What a SnoaL-like protein asks of a nanobody

Consider a patch of protein surface built mostly from strands, where glutamines, acids and arginines sit side by side with small greasy spots. A binder here has to satisfy polar groups, respect charges of both signs and still find something to pack against. What side chains can do all that at once? Our target is a SnoaL-like domain-containing protein from Pseudomonadota, and our binder is a nanobody, a single antibody domain that makes contact mainly through three loops, CDR1 to CDR3. Both the interfaces and the changes in binding discussed here come from a computational model judging predicted complexes; nothing has been measured.

The target: MMPNPSLDLEDRLAIQDLLFRYARAADTRDVAAFAGCFRPGRVHITGPGFEVRDAQQNIDTLASMFEWTMHKVHNHEYTVRDAQAQGYCYCVATHVKREQGRRVKIDWHIRYEDELVRADGAWRFVRRHLDVGLIETLPLD
The starting nanobody: EVQLVESGGGVVQPGGSLRLSCVASRITLSTIGSAWYRQTPGNQRDWLATIWSGGVTLYADSVKGRFTVSRDNAKNTVYLQMNSLRPEDTALYYCRDFLGDYWGQGTLVTVSS

Computed backbone of the complex, before any changes:
């Protein structure tokens, strides 16, 4: 029996699309798209000293603290089994804000640890955990 | 080496209950997903339930409402509580961590009148 690589490829591409939608939704402050990355009504993000269960609150916090963000998603790997997946994704999340009139760039070097489910034709996060390895702050001006 | 050992199987009448245990060594179940499967002769293993690291549980339609998966982190143990058992639940039951690629001996559940 030959394996069916197009089915494996479809899951891999769909998971990658989810990772990109999360990043884009956060960077464009799109609350509905951000919430849509998670199981309906079940936003769950954890990290060093924080837990988020509300998409609107998370996006409002980003908008109030930073004038600009870019989530740069890269290296990722997921194991898919029984319409569920577990894996990791690296991201450098760049944030720009002003301190005393000067722009500052703050980069979070993140390894996301993710649990996913596929339901109703779509992959969604069950939980996304941020393991922050490095935070870098540089003046821009 | 990683080991997952199933226990708690036995013979029970229809409508009865049974609790299966899965004890892990050399991995910490609270940091990974764990799942229960069952197998009848001549068939592939069927997924039944998953408990994720954050405590979220998922169930196959065939057992939803009758089976409950849970975890005791202090004992590094995952449980499957099986209620309202039916003859078609007769099978060899296995646990597996989500990232593992091995199967143990399983524990046999027989439901017969």
């Amino acid at each position: 029996m030959m394996p069916n690589p197009s089915l494996d490829l479809e899951d891999r591409l769909a998971i990658q699309d989810l990772l990109f939608r999360y990043a884009r939704a956060a960077d464009t402050r799109d609350v509905a798209a951000f919430a849509g990355c998670f199981r309906p009504g079940r936003v769950h993000i954890t990290g060093p000293g924080f837990e988020v269960r509300d998409a609107q609150q998370n996006i409002d916090t980003l908008a109030s603290m930073f004038e600009w963000t870019m989530h740069k998603v890269h290296n990722h790997e997921y194991t898919v089994r029984d319409a569920q997946a577990q894996g990791y994704c690296y991201c450098v999340a760049t944030h720009v804000k002003r301190e005393q009139g000067r722009r500052v760039k703050i980069d979070w070097h993140i390894r996301y640890e993710d649990e996913l489910v596929r339901a109703d034709g779509a992959w969604r996060f069950v939980r996304r955990h941020l393991d922050v390895g490095l935070i870098e702050t540089l003046p821009l001006d | 080496e990683v080991q997952l050992v199933e226990s708690g199987g036995g013979v029970v009448q229809p409508g009865g209950s049974l609790r299966l245990s899965c004890v892990a060594s050399r991995i910490t179940l609270s940091t990974i997903g764990s799942a229960w499967y069952r197998q009848t002769p001549g068939n592939q293993r069927d997924w039944l339930a998953t408990i994720w690291s954050g405590g979220v549980t998922l169930y196959a339609d065939s057992v939803k409402g009758r089976f409950t998966v849970s975890r005791d982190n202090a004992k590094n143990t995952v449980y499957l509580q099986m209620n309202s058992l039916r003859p078609e639940d007769t099978a060899l039951y296995y646990c597996r961590d989500f990232l593992g690629d091995y199967w143990g001996q399983g524990t046999l559940v027989t439901v017969s009148s």

Residues are numbered sequentially along each chain, not by an antibody scheme. On the target, the strands supply T79, V80, R81, Q84, A85, Q86, E113, E115, L116, V117, V126 and R127, while R39 and D82 lie in loops.

We begin in the binder's CDR1. How does I32→L change affinity for the target? It probably lowers it, so the starting design remains the best design so far. The two side chains are equally greasy and differ only in where they branch. The model finds no trustworthy placement for the binder with either one, so there are no contacts to explain the drop.

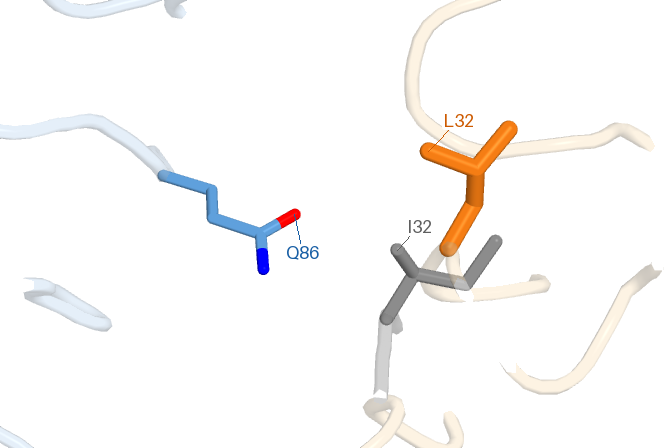
Close-up of I32→L near target residue Q86, with the old side chain in gray, the new one in orange and the target's residues in blue. In every panel, a dashed line is a polar contact in that particular model; the text goes by what most predictions agree on, which may be fewer bonds.

Now to CDR2. Tell me what W52→F does to affinity for the target. It raises it, by the model's prediction, and F52 is carried forward. W52 had no reliable placement, whereas F52 rests against the target's Q84, Q86 and E115. Perhaps a smaller aromatic ring fits this spot more easily, keeping a flat face without the bulk of tryptophan.

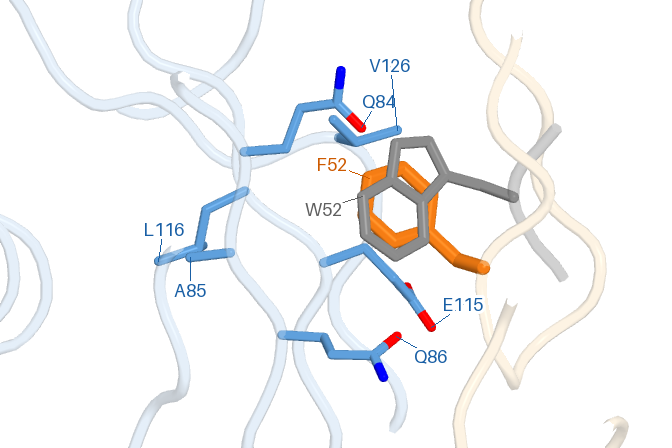
Close-up of W52→F with target residues Q84, A85, Q86, E115, L116 and V126.

Could you describe how the S53→K/F98→W variant fares against the target compared with the best design so far? It is predicted to fare far better, and both replacements are kept. In CDR2, S53 offered a hydrogen bond from its backbone to Q86; K53 forms a salt bridge with the target's E113. In CDR3, F98 already lay across T79, R81, Q84, A85 and Q86, with a backbone hydrogen bond to R81. W98 keeps all of that and adds a side-chain hydrogen bond to Q84. The framework's W47 also gains contact with D82. Opposite charges and a larger aromatic surface are both plausible causes, but the pair came together, so neither can claim the credit.

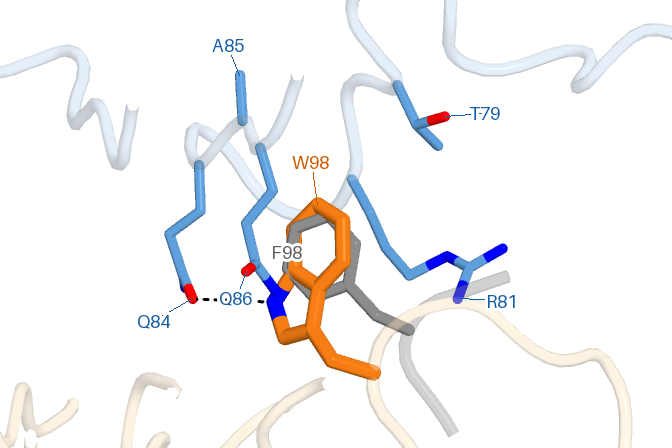
Close-up of F98→W with target residues T79, R81, Q84, A85 and Q86.

How would you characterise the impact of V56→W/L58→Y, both in CDR2, on the bound state? The bound state is predicted to be strongly destabilised, and the best design so far stands. V56 had been touching the target's V126, and L58 had been packed on Q84 and V117. With the replacements, the model no longer finds a dependable pose. Two larger side chains may simply need more room than there is, though we can't say which one does the harm.

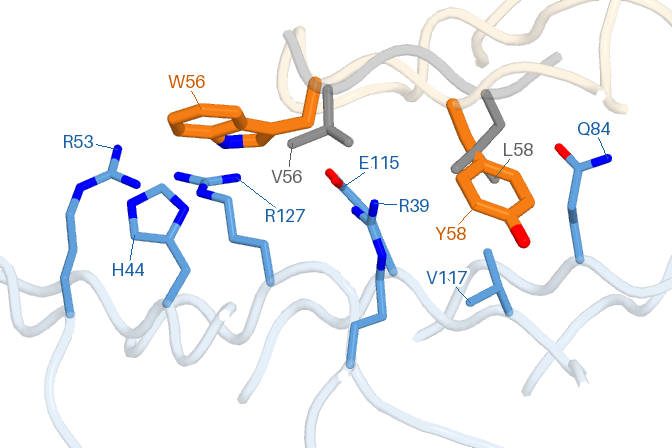
Close-up of L58→Y and V56→W with target residues R39, H44, R53, Q84, E115, V117 and R127.

Is the F52→E/L58→G/D97→N variant a stronger binder than the best design so far? No, much weaker, according to the model, and it is set aside. F52 was packed on Q84, Q86, E115 and V126, and L58 on Q84 and V117, while D97 in CDR3 made only slight contact with R81. None of these contacts survives in a confident pose. One likely problem is that E52 brings a negative charge towards the target's own E115, but three replacements at once leave the blame shared.

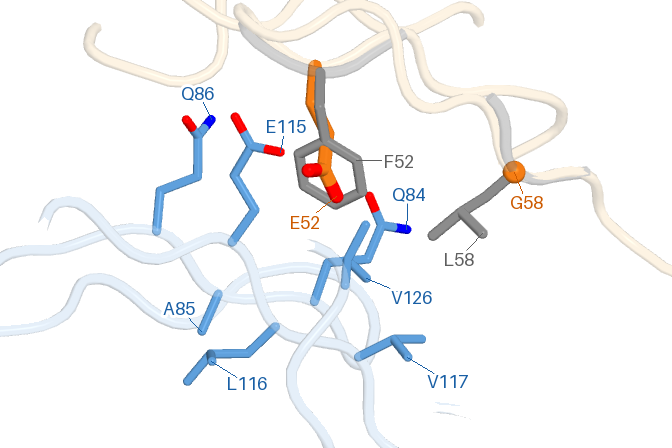
Close-up of F52→E and L58→G, laid onto the earlier design's pose, with target residues Q84, A85, Q86, E115, L116, V117 and V126.

If W98→D/D101→W were the only difference from the best design so far, would binding remain the same? No, it would be expected to decrease greatly, so W98 and D101 stay. This design moves the tryptophan three places along CDR3 and puts an acid where it stood. W98 had covered five target residues from T79 to Q86, and D101 had paired its charge with R81. The model can't place the new arrangement with confidence. A short acid probably can't cover the surface that tryptophan did, but the two effects aren't separated.

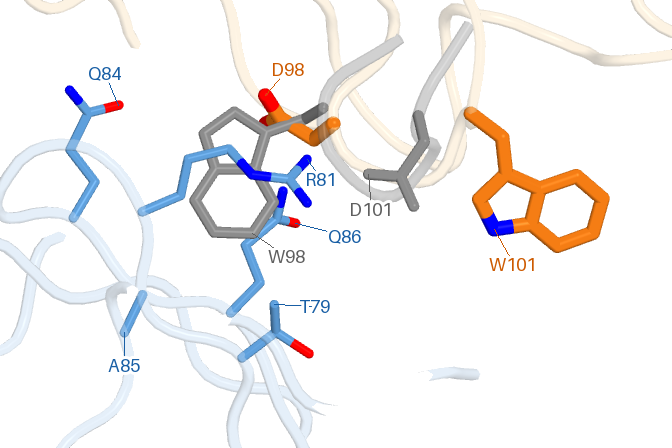
Close-up of W98→D and D101→W, laid onto the earlier design's pose, with target residues T79, R81, Q84, A85 and Q86.

How does F52→L/G100→L change affinity for the target? It probably lowers it, and by a lot; neither leucine is kept. Leucine is greasy like phenylalanine but has no ring to lay against Q84, Q86, E115 and V126. In CDR3, G100 gave a backbone hydrogen bond to R81, and a bulky side chain there might disturb it. No confident pose remains to tell us which change matters more.

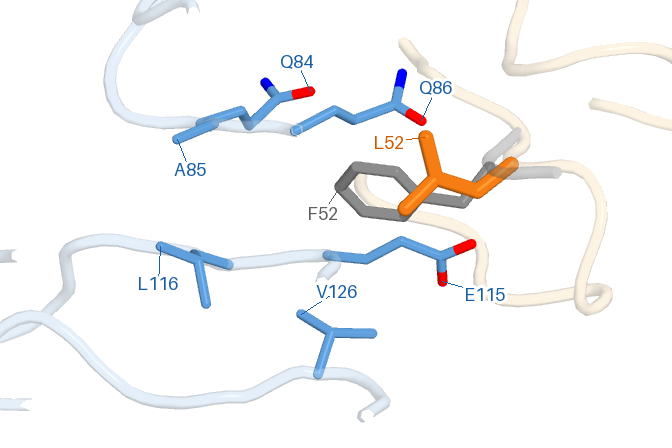
Close-up of F52→L, laid onto the earlier design's pose, with target residues Q84, A85, Q86, E115, L116 and V126.

Tell me what T50→Y, at the start of CDR2, does to affinity for the target. It lowers it sharply, the model predicts, and T50 is retained. This time a single replacement carries the whole effect. T50 is small, and it both touches Q84 and hydrogen-bonds to it. Y50 could also form hydrogen bonds, yet the confident pose disappears, which suggests that size is the trouble.

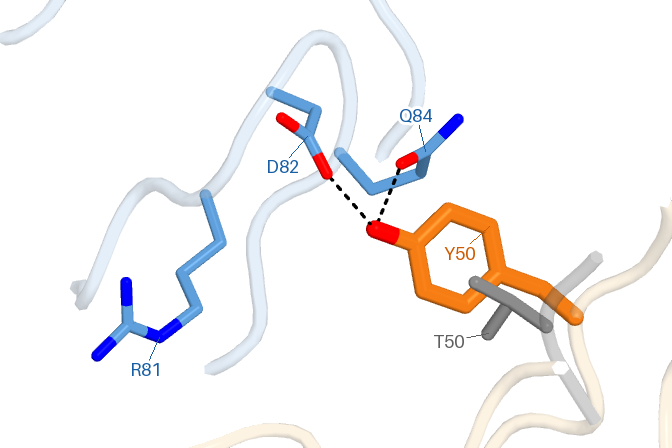
Close-up of T50→Y with target residues R81, D82 and Q84.

Could you say briefly how the D101→K variant fares against the best design so far? The two are predicted to fare about equally, so D101 stays for now. Is that surprising? D101 had a salt bridge with the target's R81, and K101, with its charge reversed, has no steady contact at all. W98 also loses its hydrogen bond to Q84. The contacts suggest a loss that the prediction doesn't show, and they don't tell us why.

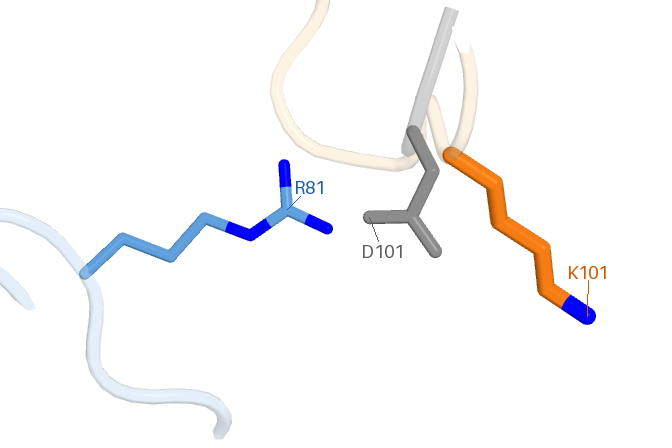
Close-up of D101→K with target residue R81.

How would you characterise the impact of I32→V/F52→W/G100→A on the bound state? The bound state is predicted to be destabilised, and the best design so far is unchanged. V32 touches Q86 but lacks the backbone hydrogen bond that I32 made to it. W52 still meets Q84, Q86 and E115 but gives up V126. A100 keeps the backbone hydrogen bond to R81. Nearby, T50 loses its packing on Q84, and W98 its hydrogen bond to the same residue. The larger ring at position 52 may be crowding its surroundings, but this design alone can't prove it.

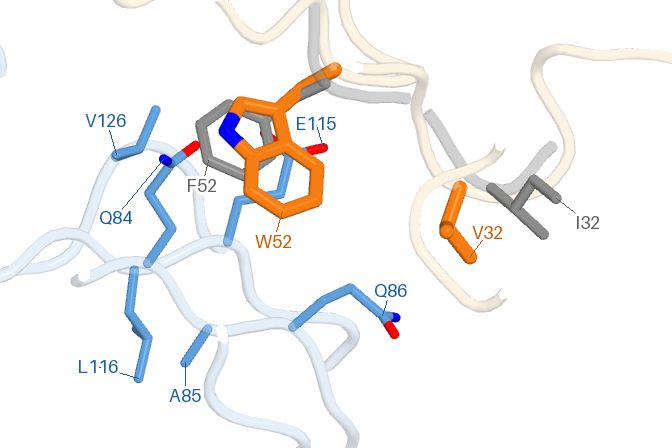
Close-up of F52→W and I32→V with target residues Q84, A85, Q86, E115, L116 and V126.

Is the W98→Y variant a stronger binder than the best design so far? No, far weaker, by prediction, and W98 stays. Y98 is still aromatic, and its side chain even hydrogen-bonds to the backbone of T79, Q84 and Q86. It also keeps the backbone hydrogen bond to R81. What it lacks is the packing on Q84 and the side-chain bond there. Tyrosine's smaller aromatic surface is the likely shortfall, one that extra hydrogen bonds don't seem to repay.

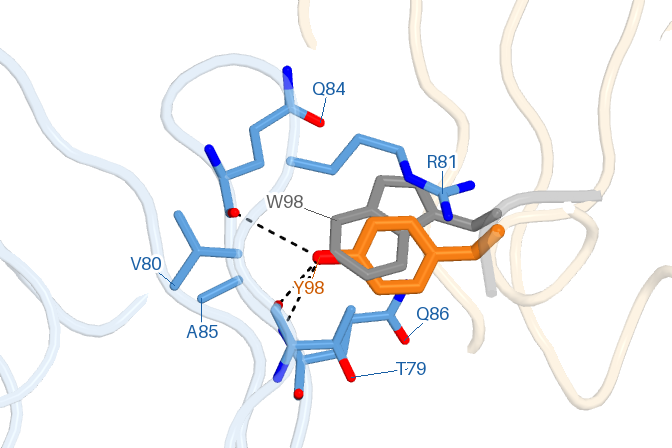
Close-up of W98→Y with target residues T79, V80, R81, Q84, A85 and Q86.

If F52→W were the only difference from the best design so far, would binding remain the same? No, it would be expected to decrease greatly, and F52 remains. Here the tryptophan is tested alone. It holds on to Q84, Q86 and E115 but not V126. Around it, I32 loses its backbone hydrogen bond to Q86, T50 its packing on Q84, and G54 its backbone hydrogen bond to E115. The extra bulk plausibly upsets the fit of its neighbours.

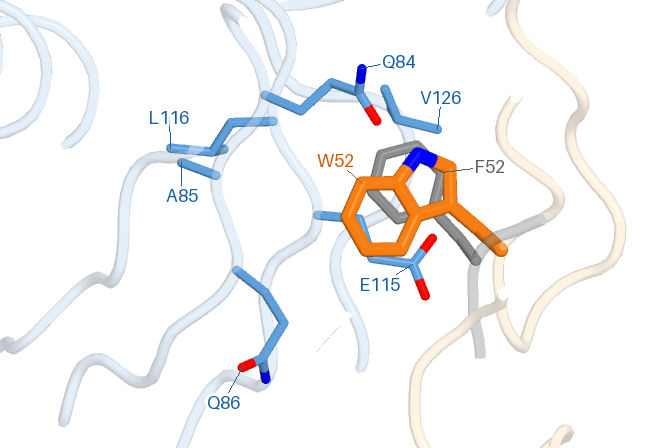
Close-up of F52→W with target residues Q84, A85, Q86, E115, L116 and V126.

How does W98→E change affinity for the target? It probably lowers it, again by a wide margin, and the tryptophan is kept. Glutamate could in principle be drawn to the nearby R81, but the model has no confident pose to offer. A charged, non-aromatic side chain is a poor substitute for a broad ring that packs from T79 to Q86.

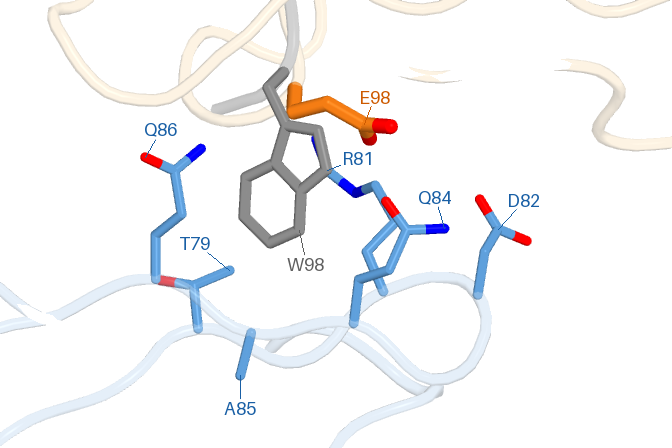
Close-up of W98→E, laid onto the earlier design's pose, with target residues T79, R81, D82, Q84, A85 and Q86.

Tell me what S34→A/G54→R/D101→K does to affinity for the target. It raises it, the model predicts, and all three replacements are carried forward. Position 34, in CDR1, has no steady target contact before or after. G54 gave a backbone hydrogen bond to E115; R54 instead packs on E113 and forms a salt bridge with it, despite sitting near the like-charged R127. K101 again has no steady contact. K53 now packs on Q86 and bonds to it through its backbone, and V56 reaches E115. Against that, W47 leaves D82, T50 loses its packing on Q84, and F52 gives up V126. The new charge pairing is a reasonable explanation, and D101→K alone made little difference earlier, but G54→R was never tested by itself.

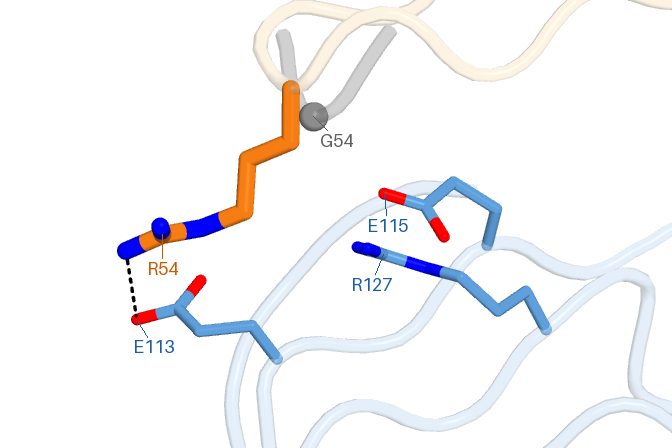
Close-up of G54→R, with the old binder laid onto the new pose, and target residues E113, E115 and R127.

Could you describe how the R96→H/D97→Y variant, changed in CDR3, fares against the best design so far? It is predicted to fare far worse, so R96 and D97 stay. R96 sits near the like-charged R81, and H96 packs on that arginine instead, which sounds like an improvement. But D97 had a backbone hydrogen bond to R81, and Y97 has no steady contact. Y37 also loses its packing on D82, and W98 its hydrogen bond to T79. Removing an acid beside an arginine may cost more than easing the repulsion gains, though the pair isn't separated.

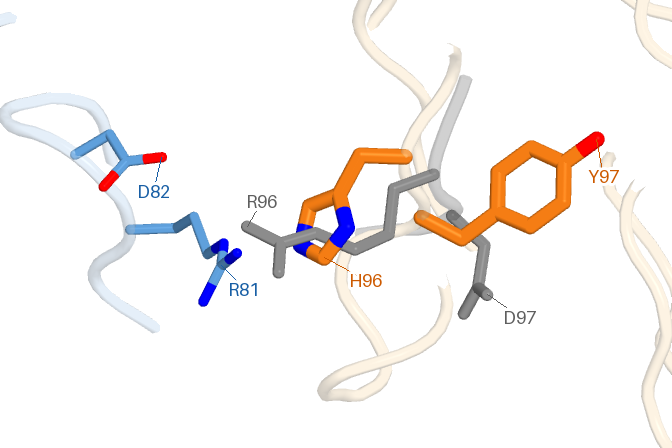
Close-up of R96→H and D97→Y with target residues R81 and D82.

How would you characterise the impact of L58→D on the bound state? The bound state is predicted to be destabilised, and L58 is kept. D58 does find partners, forming salt bridges with the target's R39 and R42, and R96 gains one with D82. Yet L58's packing on Q84 and V117 is gone, as are Y37's contacts with D82 and W47's with Q84. The likely lesson is that a greasy side chain beside V117 is worth more than the new charge pairs.

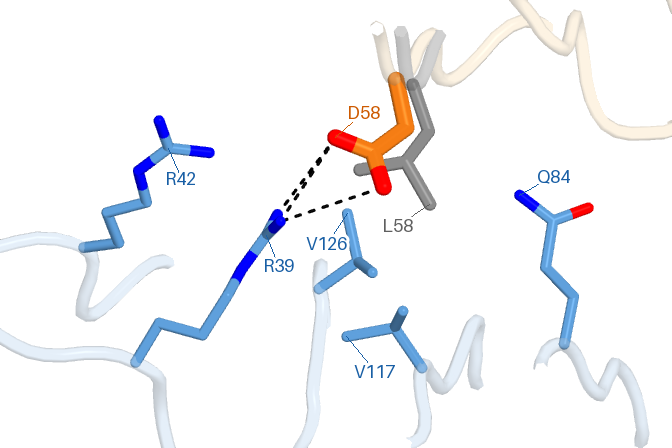
Close-up of L58→D with target residues R39, R42, Q84, V117 and V126.

Is the F52→D/V56→I variant a stronger binder than the best design so far? No, much weaker, says the model, and neither replacement is adopted. F52 had packed on Q84, Q86 and E115, and V56 on E115 and R127; no confident pose preserves either set of contacts. An acid facing E115 is the more obvious liability, since V56→I is a mild change, but the two were not tried apart.

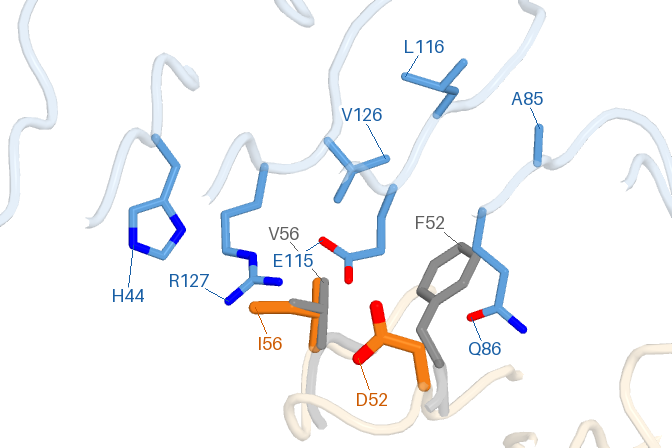
Close-up of F52→D and V56→I, laid onto the earlier design's pose, with target residues H44, A85, Q86, E115, L116, V126 and R127.

If K53→S/R54→G were the only difference from the best design so far, would binding remain the same? No, it would be expected to decrease greatly, and K53 and R54 stay. S53 hydrogen-bonds to E115, and G54 does so through its backbone. W47, T50 and F52 even regain contacts with D82, Q84 and V126. But R54's salt bridge with E113 is gone, V56 lets go of E115 and R127, and W98 loses its bond to T79. Giving up two positive charges near the target's acids is the probable cost, shared between the two positions.

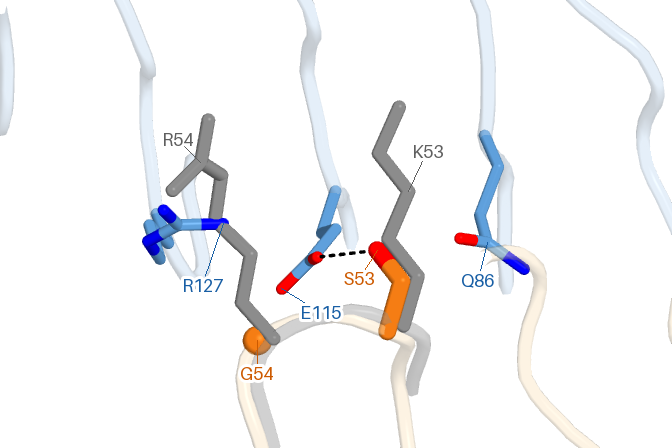
Close-up of R54→G and K53→S, with the old binder laid onto the new pose, and target residues Q86, E115 and R127.

So where do we stand? The overall best is the design that brought in A34, R54 and K101 on top of F52, K53 and W98. It is predicted to bind far better than the start, through an interface the model places with confidence.

The best design: EVQLVESGGGVVQPGGSLRLSCVASRITLSTIGAAWYRQTPGNQRDWLATIFKRGVTLYADSVKGRFTVSRDNAKNTVYLQMNSLRPEDTALYYCRDWLGKYWGQGTLVTVSS

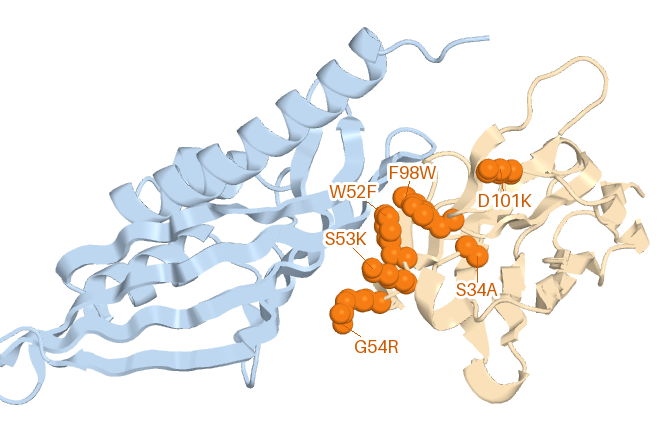
The whole final complex, with the target in pale blue, the binder in pale orange and the side chains that differ from the start as orange spheres.

What, then, does this target want from a binder? The predictions favor a broad aromatic at position 98, packed across T79 to Q86: tyrosine and glutamate each fail there alone, and aspartate fails in company. Position 52 favors phenylalanine. Tryptophan alone is worse, and leucine and the acids appear only in losing combinations. Position 50 favors a small polar threonine over tyrosine, and position 58 a greasy leucine over aspartate. Valine at 56 looks suitable, though its alternatives were never tested alone. Near E113 and E115, positive charge at 53 and 54 is favored, with the credit still shared. In CDR3, D97 and G100 reach R81 through their backbones and are best left alone, though neither was tested singly, while position 101 tolerates aspartate or lysine. Above all, avoid bulk where the fit is close, acids facing the target's acids, and the trade of good packing for a few new polar contacts.